Notebook: editing an antibody Fv against a PLAT domain-containing protein

Target, PLAT domain-containing protein from Ignavibacteriota (possibly one domain of it): MSSFGERVQLFWGSIDGSDGTGGSARETDGFLTVTLSGKDESWTYATAKITSSERGGSEVLGQLTWAYSAQQNFMKHISLTVPVKRGESFHVDWSDKREAKWITARLLWTPLLP
Starting antibody Fv, heavy chain then light chain: VH: EVQLVQSGAEVKKPGASVKVSCKASGYTFTGYYYYWVRQAPGQGLEWIGEIFADSGFTNFNEKFKSRATLTVDTSTSTAYLELSSLRSEDTAVYYCARKGKLDYWGQGTLVTVSS VL: DIQMTQSPSSLSASVGDRVTITCKASQNVNKALAWFQQKPGKAPKGLIRSASTLQSGVPSRFSGSGSGTDFTLTISSLQPEDFATYYCQQIFSGSKTFGQGTKVEIK

The two are predicted to dock like this:
Amino acid sequence: MSSFGERVQLFWGSIDGSDGTGGSARETDGFLTVTLSGKDESWTYATAKITSSERGGSEVLGQLTWAYSAQQNFMKHISLTVPVKRGESFHVDWSDKREAKWITARLLWTPLLP
Amino acid sequence: EVQLVQSGAEVKKPGASVKVSCKASGYTFTGYYYYWVRQAPGQGLEWIGEIFADSGFTNFNEKFKSRATLTVDTSTSTAYLELSSLRSEDTAVYYCARKGKLDYWGQGTLVTVSS
Amino acid sequence: DIQMTQSPSSLSASVGDRVTITCKASQNVNKALAWFQQKPGKAPKGLIRSASTLQSGVPSRFSGSGSGTDFTLTISSLQPEDFATYYCQQIFSGSKTFGQGTKVEIK
């Protein structure tokens, strides 16, 4: 019977200040949650791409795309949760972005204990 | 002005431990990864590990995972590397750095391990 | 662990030359690759992040390219201050391995 372990924040900060982050090989199965939050500016765009170490580093686990919305002054949140296997490492890349000053990424790891 | 200032040079015997400090100033300490890199005399760069200041989450080079401990003290804006079970091949300059859009590096700390 | 292999290990070039340094990863690292410059007795200095994004304050004669396993650092017109050792680093996996370095010498 499996249970969730203690959540760990892997990152919380502006995507304008970095191009991504990752985690070393996981000691358990678990879930990675990626959230982009913030406000649009004109022509705001951002992509957060989650890649695994499987298949020689080419396994894409998921992708979020933040595209400009005409509903300015509202906070937006988009989020994706993907499973990650024990022994797998991952990288979340947000280098593909434009006008992303007000967008933050938050990465949470939720381990699944045996 | 963003600065990372490291503790002074250390001389250690094999089997001992060393703890190197890296004090940040000129900005808010949290919200960043701090990473450690070493360079043995005449050799290339070797990544040791990193820590996210807010949560204490760490990633390590597997080579060091069993002997290296990374911590932070947010009240003093200081990151620490502790390396145990020292050997002569651990003689190196140890650098801390703040990861970001622009990385900032400490001045380096020479650790010498000799019998 | 992902191995990073730089070529060449050293080179000599004249001021004004175009210099190319390559870095090869043992497996796909996507664009999670950085380039550093280091002068003797100094801490490394970041040049390129995410394979091709120039760090702030780095001269435009430096450029990076590549994705996956094959990466290139180019200096379009070598200057006397570019005499240094250059390192690539993959930041995809947890080992975050550096290449062995490329020493650039001015003729």

Residues are numbered sequentially along each chain. The site on the target combines strand residues (Val8 to Trp12, Thr21 to Gly23, Lys49, Thr51, Phe90, His91) with loop residues, among them Asp16, Asp19, Ser24, Glu27, Gly56 and Gly57. It therefore offers nonpolar and aromatic surface, exposed backbone, and both acidic and basic side chains. In the starting model, the heavy chain covers the Val8 to Trp12 strand and reaches Asp16 and Ser24, while the light chain sits over Thr51, Gly56, His91 and Asp19.

All structures here are models, and every verdict on binding, whether gain, loss or no change, comes from computation and not from an experiment. Each design edits the running best.

Design 1. The edits are light isoleucine 91 to threonine and light serine 93 to glycine, both in the third light CDR, and the design is predicted to bind better than the start. Ile91 makes only slight contact with target His91, and Thr91 does the same. Ser93 brushes target Ser89, whereas Gly93 has no lasting contact. These small changes do not explain the gain, and the pair cannot be separated. Both edits are carried forward.

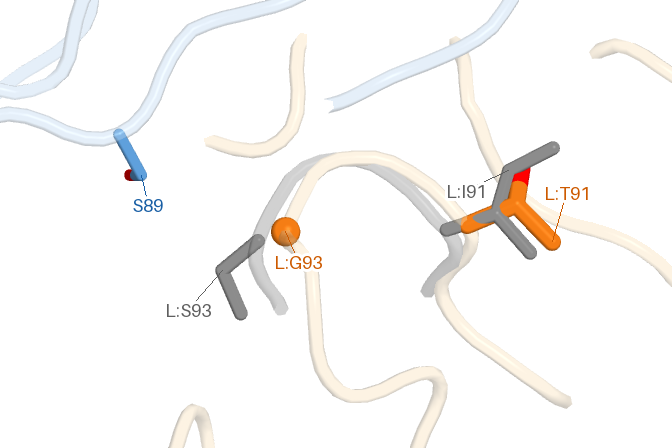
Close-up of light isoleucine 91 to threonine and light serine 93 to glycine, with the old side chains gray, the new ones orange and target Ser89 blue. Each close-up shows one of several predicted models, with close polar atoms joined by dashes; the discussion ignores those that don't recur across predictions.

Design 2. With heavy phenylalanine 57 to glycine and heavy glycine 100 to alanine, predicted binding is far weaker. Phe57, in the second heavy CDR, lies against target Val8, Leu10 and Arg26; Gly100, in the third, only grazes target Gly17. The model does not place the edited complex reliably, so no new contacts can be read. Glycine has no side chain to cover the nonpolar strand, which probably contributes. The running best is unchanged.

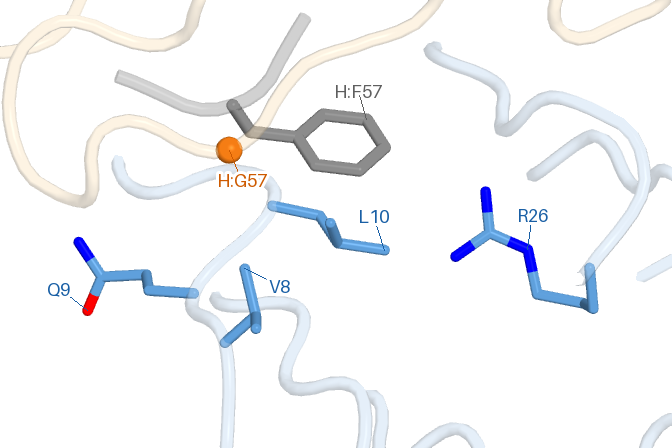
Close-up of heavy phenylalanine 57 to glycine, with target Val8, Gln9, Leu10 and Arg26.

Design 3. Heavy phenylalanine 52 becomes isoleucine and light serine 50 becomes asparagine; together they are predicted to be severely damaging. In the running best, Phe52 rests on target Leu10 and Phe11, and Ser50 hydrogen-bonds to target Asp19. Neither new residue has a dependable modelled position. Isoleucine is nonpolar but lacks an aromatic ring, a plausible handicap beside Phe11, though the Ser50 edit may share the blame. Neither edit is kept.

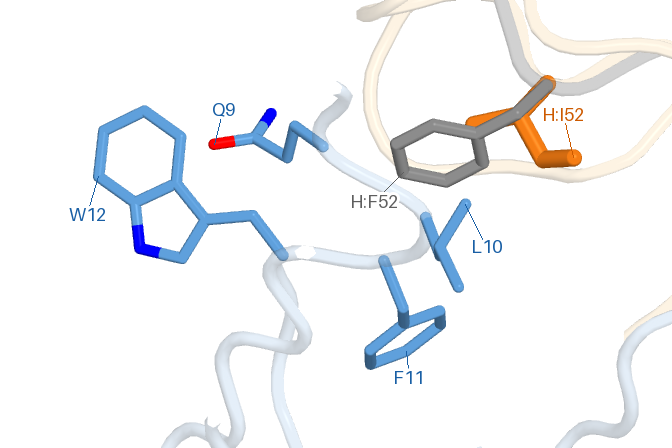
Close-up of heavy phenylalanine 52 to isoleucine, laid onto the earlier design's pose, with target Gln9, Leu10, Phe11 and Trp12.

Design 4. Heavy glycine 31 to glutamate joins heavy phenylalanine 52 to isoleucine, and the design is predicted to bind far worse. Gly31, in the first heavy CDR, lightly touches target Phe11 and Trp12, next to the surface that Phe52 covers. The edited interface cannot be modelled with confidence. Isoleucine 52 now accompanies a large predicted loss with two different partners, which makes losing the aromatic ring a likelier cause, but not a proven one. The running best stands.

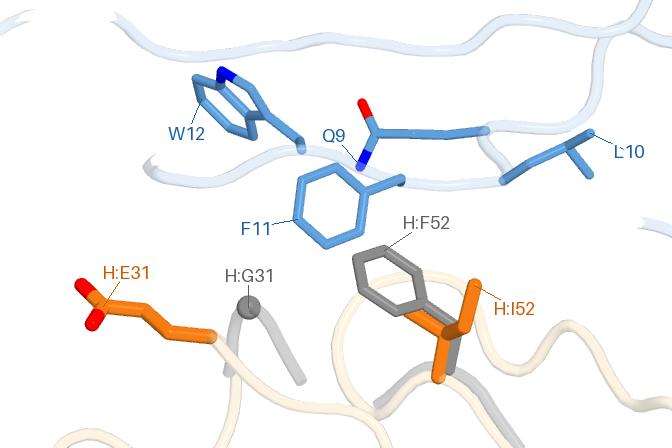
Close-up of heavy phenylalanine 52 to isoleucine and heavy glycine 31 to glutamate, laid onto the earlier design's pose, with target Gln9, Leu10, Phe11 and Trp12.

Design 5. Two heavy-chain edits, phenylalanine 57 to histidine and lysine 101 to leucine, leave predicted binding greatly reduced. This complex can be read. His57 keeps contact with target Leu10 but loses Val8 and Arg26. Leu101 lies against target Gly17 and Ser18, without the earlier salt bridge to Asp16 or the backbone hydrogen bond to Gly17. An uncharged leucine cannot pair with an acidic aspartate, a likely part of the loss. The edits are dropped.

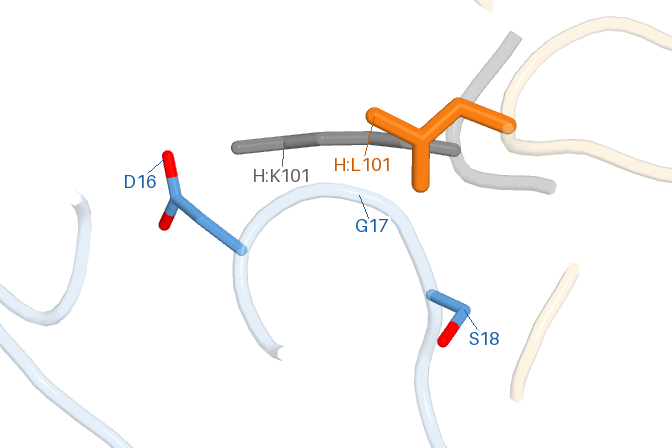
Close-up of heavy lysine 101 to leucine, with target Asp16, Gly17 and Ser18.

Design 6. Heavy phenylalanine 52 to methionine and light asparagine 30 to glutamine are together predicted to be harmful, by a clear margin though less than in the designs just before. Met52 moves from target Leu10 and Phe11 to Trp12. Gln30, in the first light CDR, still touches target Thr51 but no longer hydrogen-bonds to it. Methionine is nonpolar without being aromatic, so it may replace phenylalanine only in part. The running best is retained.

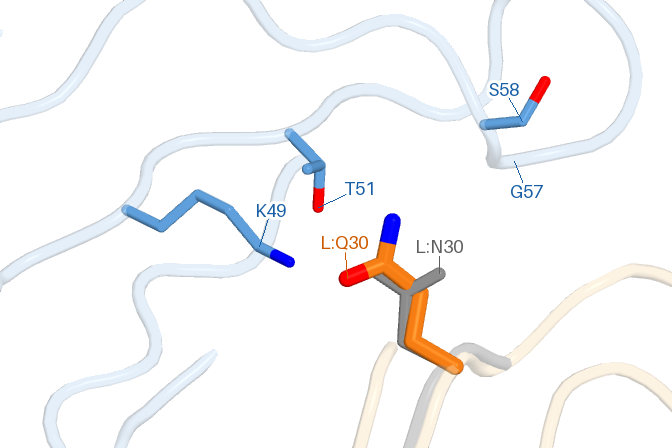
Close-up of light asparagine 30 to glutamine, with target Lys49, Thr51, Gly57 and Ser58.

Design 7. After heavy tyrosine 33 to phenylalanine and light valine 29 to alanine, the antibody is predicted to bind far worse. Tyr33 hydrogen-bonds through its side chain to the backbone of target Leu10. Phe33 has no hydroxyl group and instead lies against target Phe11 and Gly13. Elsewhere, Phe52 loses Leu10 and Asn59 loses its hydrogen bonds to Ser24. Residue 29 has no lasting target contact before or after, so the missing hydroxyl is the likelier cause. Neither edit is adopted.

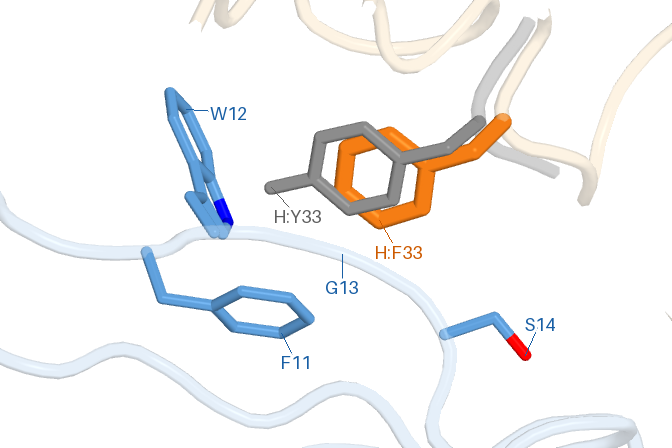
Close-up of heavy tyrosine 33 to phenylalanine, the old binder laid onto the new pose, with target Phe11, Trp12, Gly13 and Ser14.

Design 8. Heavy asparagine 59 to phenylalanine, paired with light asparagine 28 to aspartate, is predicted to be strongly damaging. Asn59 hydrogen-bonds to both the side chain and the backbone of target Ser24, while light Asn28 only skims target Ser58. No trustworthy placement emerges for either replacement. Phenylalanine's side chain cannot form the hydrogen bonds that asparagine offers this polar spot, which may account for some of the loss. The running best does not change.

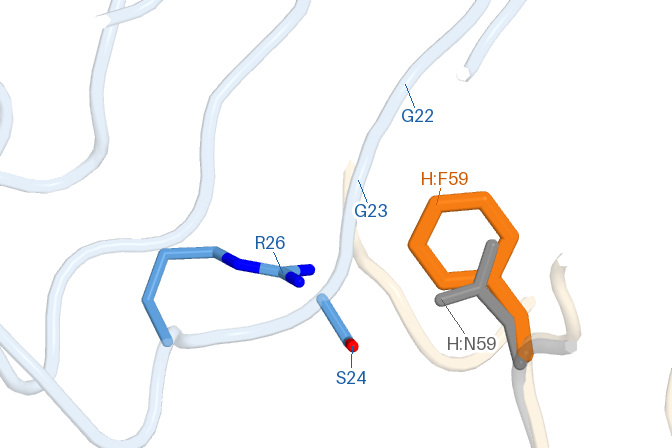
Close-up of heavy asparagine 59 to phenylalanine, laid onto the earlier design's pose, with target Gly22, Gly23, Ser24 and Arg26.

Design 9. Heavy serine 55 to tyrosine and light lysine 96 to asparagine are tried together, and predicted binding is much weaker. Ser55 lies against target Gln9 and hydrogen-bonds to its backbone; light Lys96 makes slight contact with target Gly22. The new pose is too uncertain to show what replaces these contacts. Tyrosine is far bulkier than serine, so crowding at Gln9 is a reasonable suspicion. Both edits are set aside.

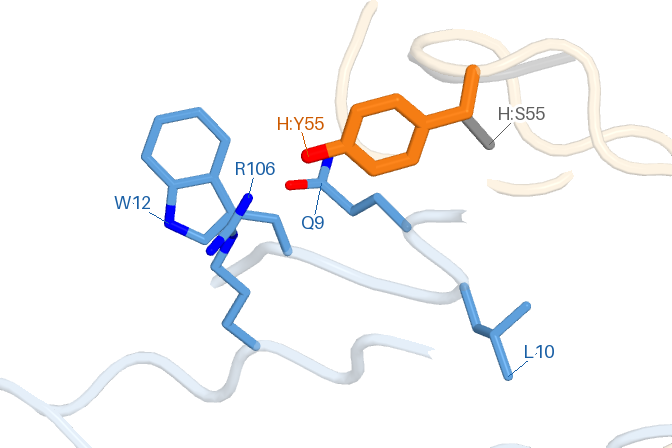
Close-up of heavy serine 55 to tyrosine, laid onto the earlier design's pose, with target Gln9, Leu10, Trp12 and Arg106.

Design 10. Heavy phenylalanine 57 to leucine is combined with light glycine 94 to histidine, and the design is predicted to bind far worse. Phe57 covers target Val8, Leu10 and Arg26, while Gly94 brushes Gly23 and Ser24. The edited contacts cannot be assigned reliably. Leucine is nonpolar but not aromatic, which may leave this patch less well covered; histidine's added bulk at position 94 could also matter. The running best carries on.

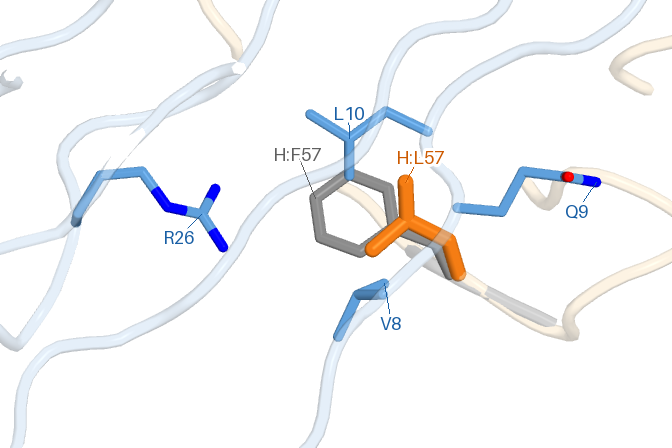
Close-up of heavy phenylalanine 57 to leucine, laid onto the earlier design's pose, with target Val8, Gln9, Leu10 and Arg26.

Design 11. Heavy serine 55 turns to aspartate and light arginine 49 to asparagine, a pair predicted to be highly damaging. Ser55 hydrogen-bonds to the backbone of target Gln9, and Arg49, a light framework residue, forms a salt bridge with target Asp19. The model gives no reliable new interface. Asparagine is neutral and cannot replace arginine's charge opposite Asp19, a probable cost, but the Ser55 edit remains an equal suspect. Neither goes forward.

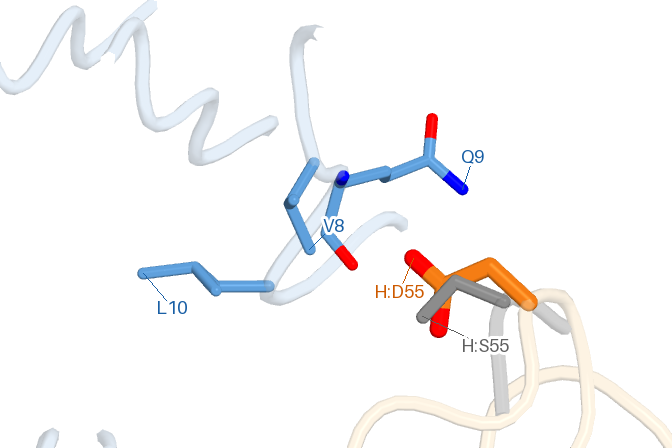
Close-up of heavy serine 55 to aspartate, laid onto the earlier design's pose, with target Val8, Gln9 and Leu10.

Design 12. When heavy phenylalanine 57 becomes valine and light alanine 32 becomes glycine, predicted binding is greatly reduced. Phe57 again gives up its place on target Val8, Leu10 and Arg26; Ala32 has only a light touch on target His91. The resulting complex is not confidently modelled. Valine is smaller than phenylalanine and has no ring, so poorer coverage of the nonpolar strand is a fair inference. The running best remains.

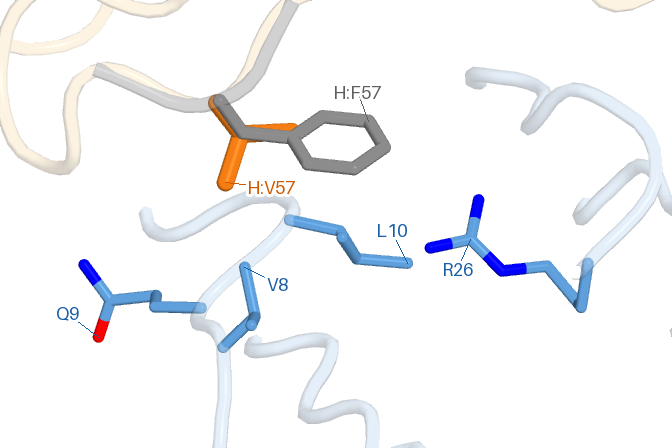
Close-up of heavy phenylalanine 57 to valine, laid onto the earlier design's pose, with target Val8, Gln9, Leu10 and Arg26.

Design 13. Light asparagine 28 to serine and light lysine 96 to asparagine leave predicted binding essentially unchanged. Ser28 lies against target Gly57 and shares a backbone-to-backbone hydrogen bond with Gly56. Asn96 loses the slight touch on Gly22, and heavy Lys101 gains contact with Ser18. A backbone hydrogen bond does not depend directly on side-chain identity, which may be why the serine is harmless here. With no predicted gain, the edits are not carried forward.

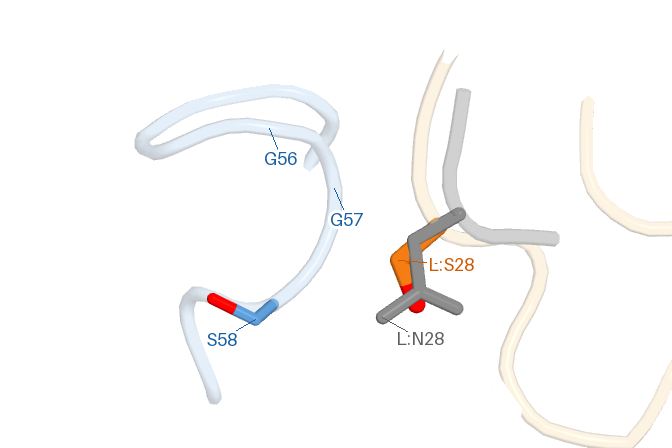
Close-up of light asparagine 28 to serine, with target Gly56, Gly57 and Ser58.

Design 14. The edits are heavy glycine 31 to asparagine and light asparagine 30 to aspartate, and predicted binding is improved. Asn31 lies against target Trp12 and hydrogen-bonds to its backbone, where Gly31 made only slight contact. Asp30 exchanges a hydrogen bond to Thr51 for a salt bridge with target Lys49, a sensible match of opposite charges. Heavy Asp54 also gains a hydrogen bond to Gln9, while Asn59 loses one to Ser24. The edits are not separated, so they share the credit. Both enter the running best.

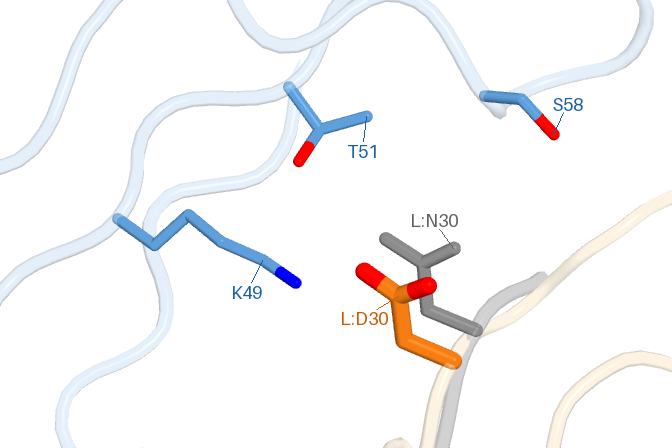
Close-up of light asparagine 30 to aspartate, with target Lys49, Thr51 and Ser58.

Design 15. Heavy serine 55 to arginine and light serine 50 to leucine are predicted to be severely harmful together. Ser55 hydrogen-bonds to the backbone of target Gln9, and light Ser50 hydrogen-bonds to target Asp19. The edited pose is not dependable. Leucine's side chain cannot hydrogen-bond to Asp19, which may explain part of the loss, while the large, charged arginine may account for the rest. The running best is kept.

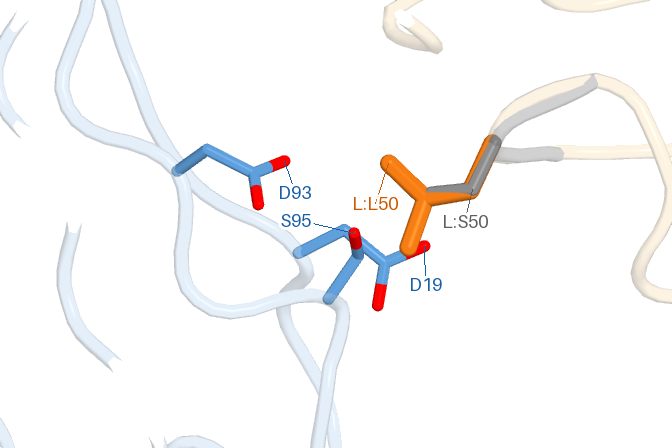
Close-up of light serine 50 to leucine, laid onto the earlier design's pose, with target Asp19, Asp93 and Ser95.

Design 16. Heavy aspartate 54 to lysine and heavy phenylalanine 57 to isoleucine give a design predicted to bind far worse. Ile57 still covers target Val8 and Leu10, so the listed contacts at that position do not explain the drop. Lys54 leans on Trp12 and loses the hydrogen bond to Gln9. Asn31 also loses its hydrogen bond to the Trp12 backbone, a change that may contribute. Neither edit is retained.

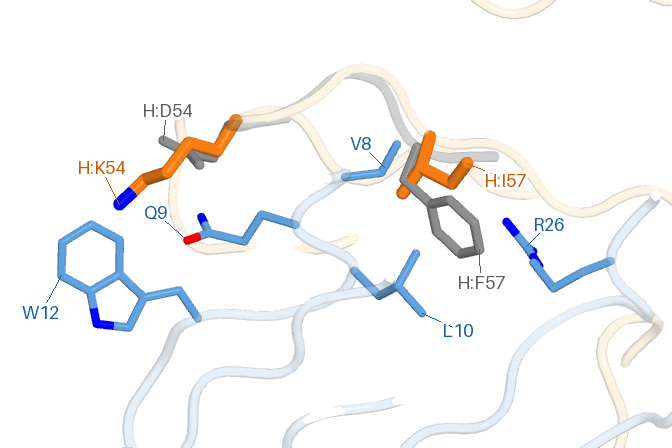
Close-up of heavy phenylalanine 57 to isoleucine and heavy aspartate 54 to lysine, with target Val8, Gln9, Leu10, Trp12 and Arg26.

The best design overall is Design 14, which carries light Thr91 and Gly93 together with heavy Asn31 and light Asp30. It is predicted to bind far better than the starting antibody.

Final antibody Fv, heavy chain then light chain: VH: EVQLVQSGAEVKKPGASVKVSCKASGYTFTNYYYYWVRQAPGQGLEWIGEIFADSGFTNFNEKFKSRATLTVDTSTSTAYLELSSLRSEDTAVYYCARKGKLDYWGQGTLVTVSS VL: DIQMTQSPSSLSASVGDRVTITCKASQNVDKALAWFQQKPGKAPKGLIRSASTLQSGVPSRFSGSGSGTDFTLTISSLQPEDFATYYCQQTFGGSKTFGQGTKVEIK

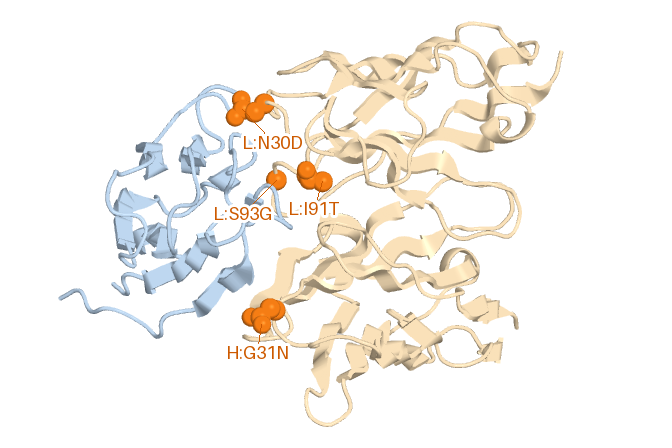
The whole final complex, with the target pale blue, the binder pale orange and the side chains that differ from the start shown as orange spheres.

What this target wants from a binder, as far as the predictions go, is an aromatic heavy-chain surface over the Val8 to Trp12 strand, framed by polar and charged contacts. They favor phenylalanine at heavy 52 and 57: no replacement tried was both nonpolar and aromatic, and all fared worse, though always alongside another edit. They favor tyrosine at heavy 33, whose hydroxyl appears to matter, and a small, uncharged serine at heavy 55, where tyrosine, aspartate and arginine all accompanied large losses. Asparagine at heavy 59 suits the polar Gly22 to Ser24 stretch, and asparagine at heavy 31 looks useful beside Trp12.

Charge should complement the target: lysine at heavy 101 faces Asp16, arginine at light 49 faces Asp19, and aspartate at light 30 faces Lys49. Serine at light 50 is favored for its hydrogen bond to Asp19. Light 28 appears more forgiving, since serine there was tolerated, although aspartate was part of a losing pair. The edits to avoid are those that strip the aromatic rings, put bulk or charge at heavy 55, or remove a charge that faces its opposite. Because every design paired two edits, these preferences are best read as strong hints, with single edits the natural way to test them.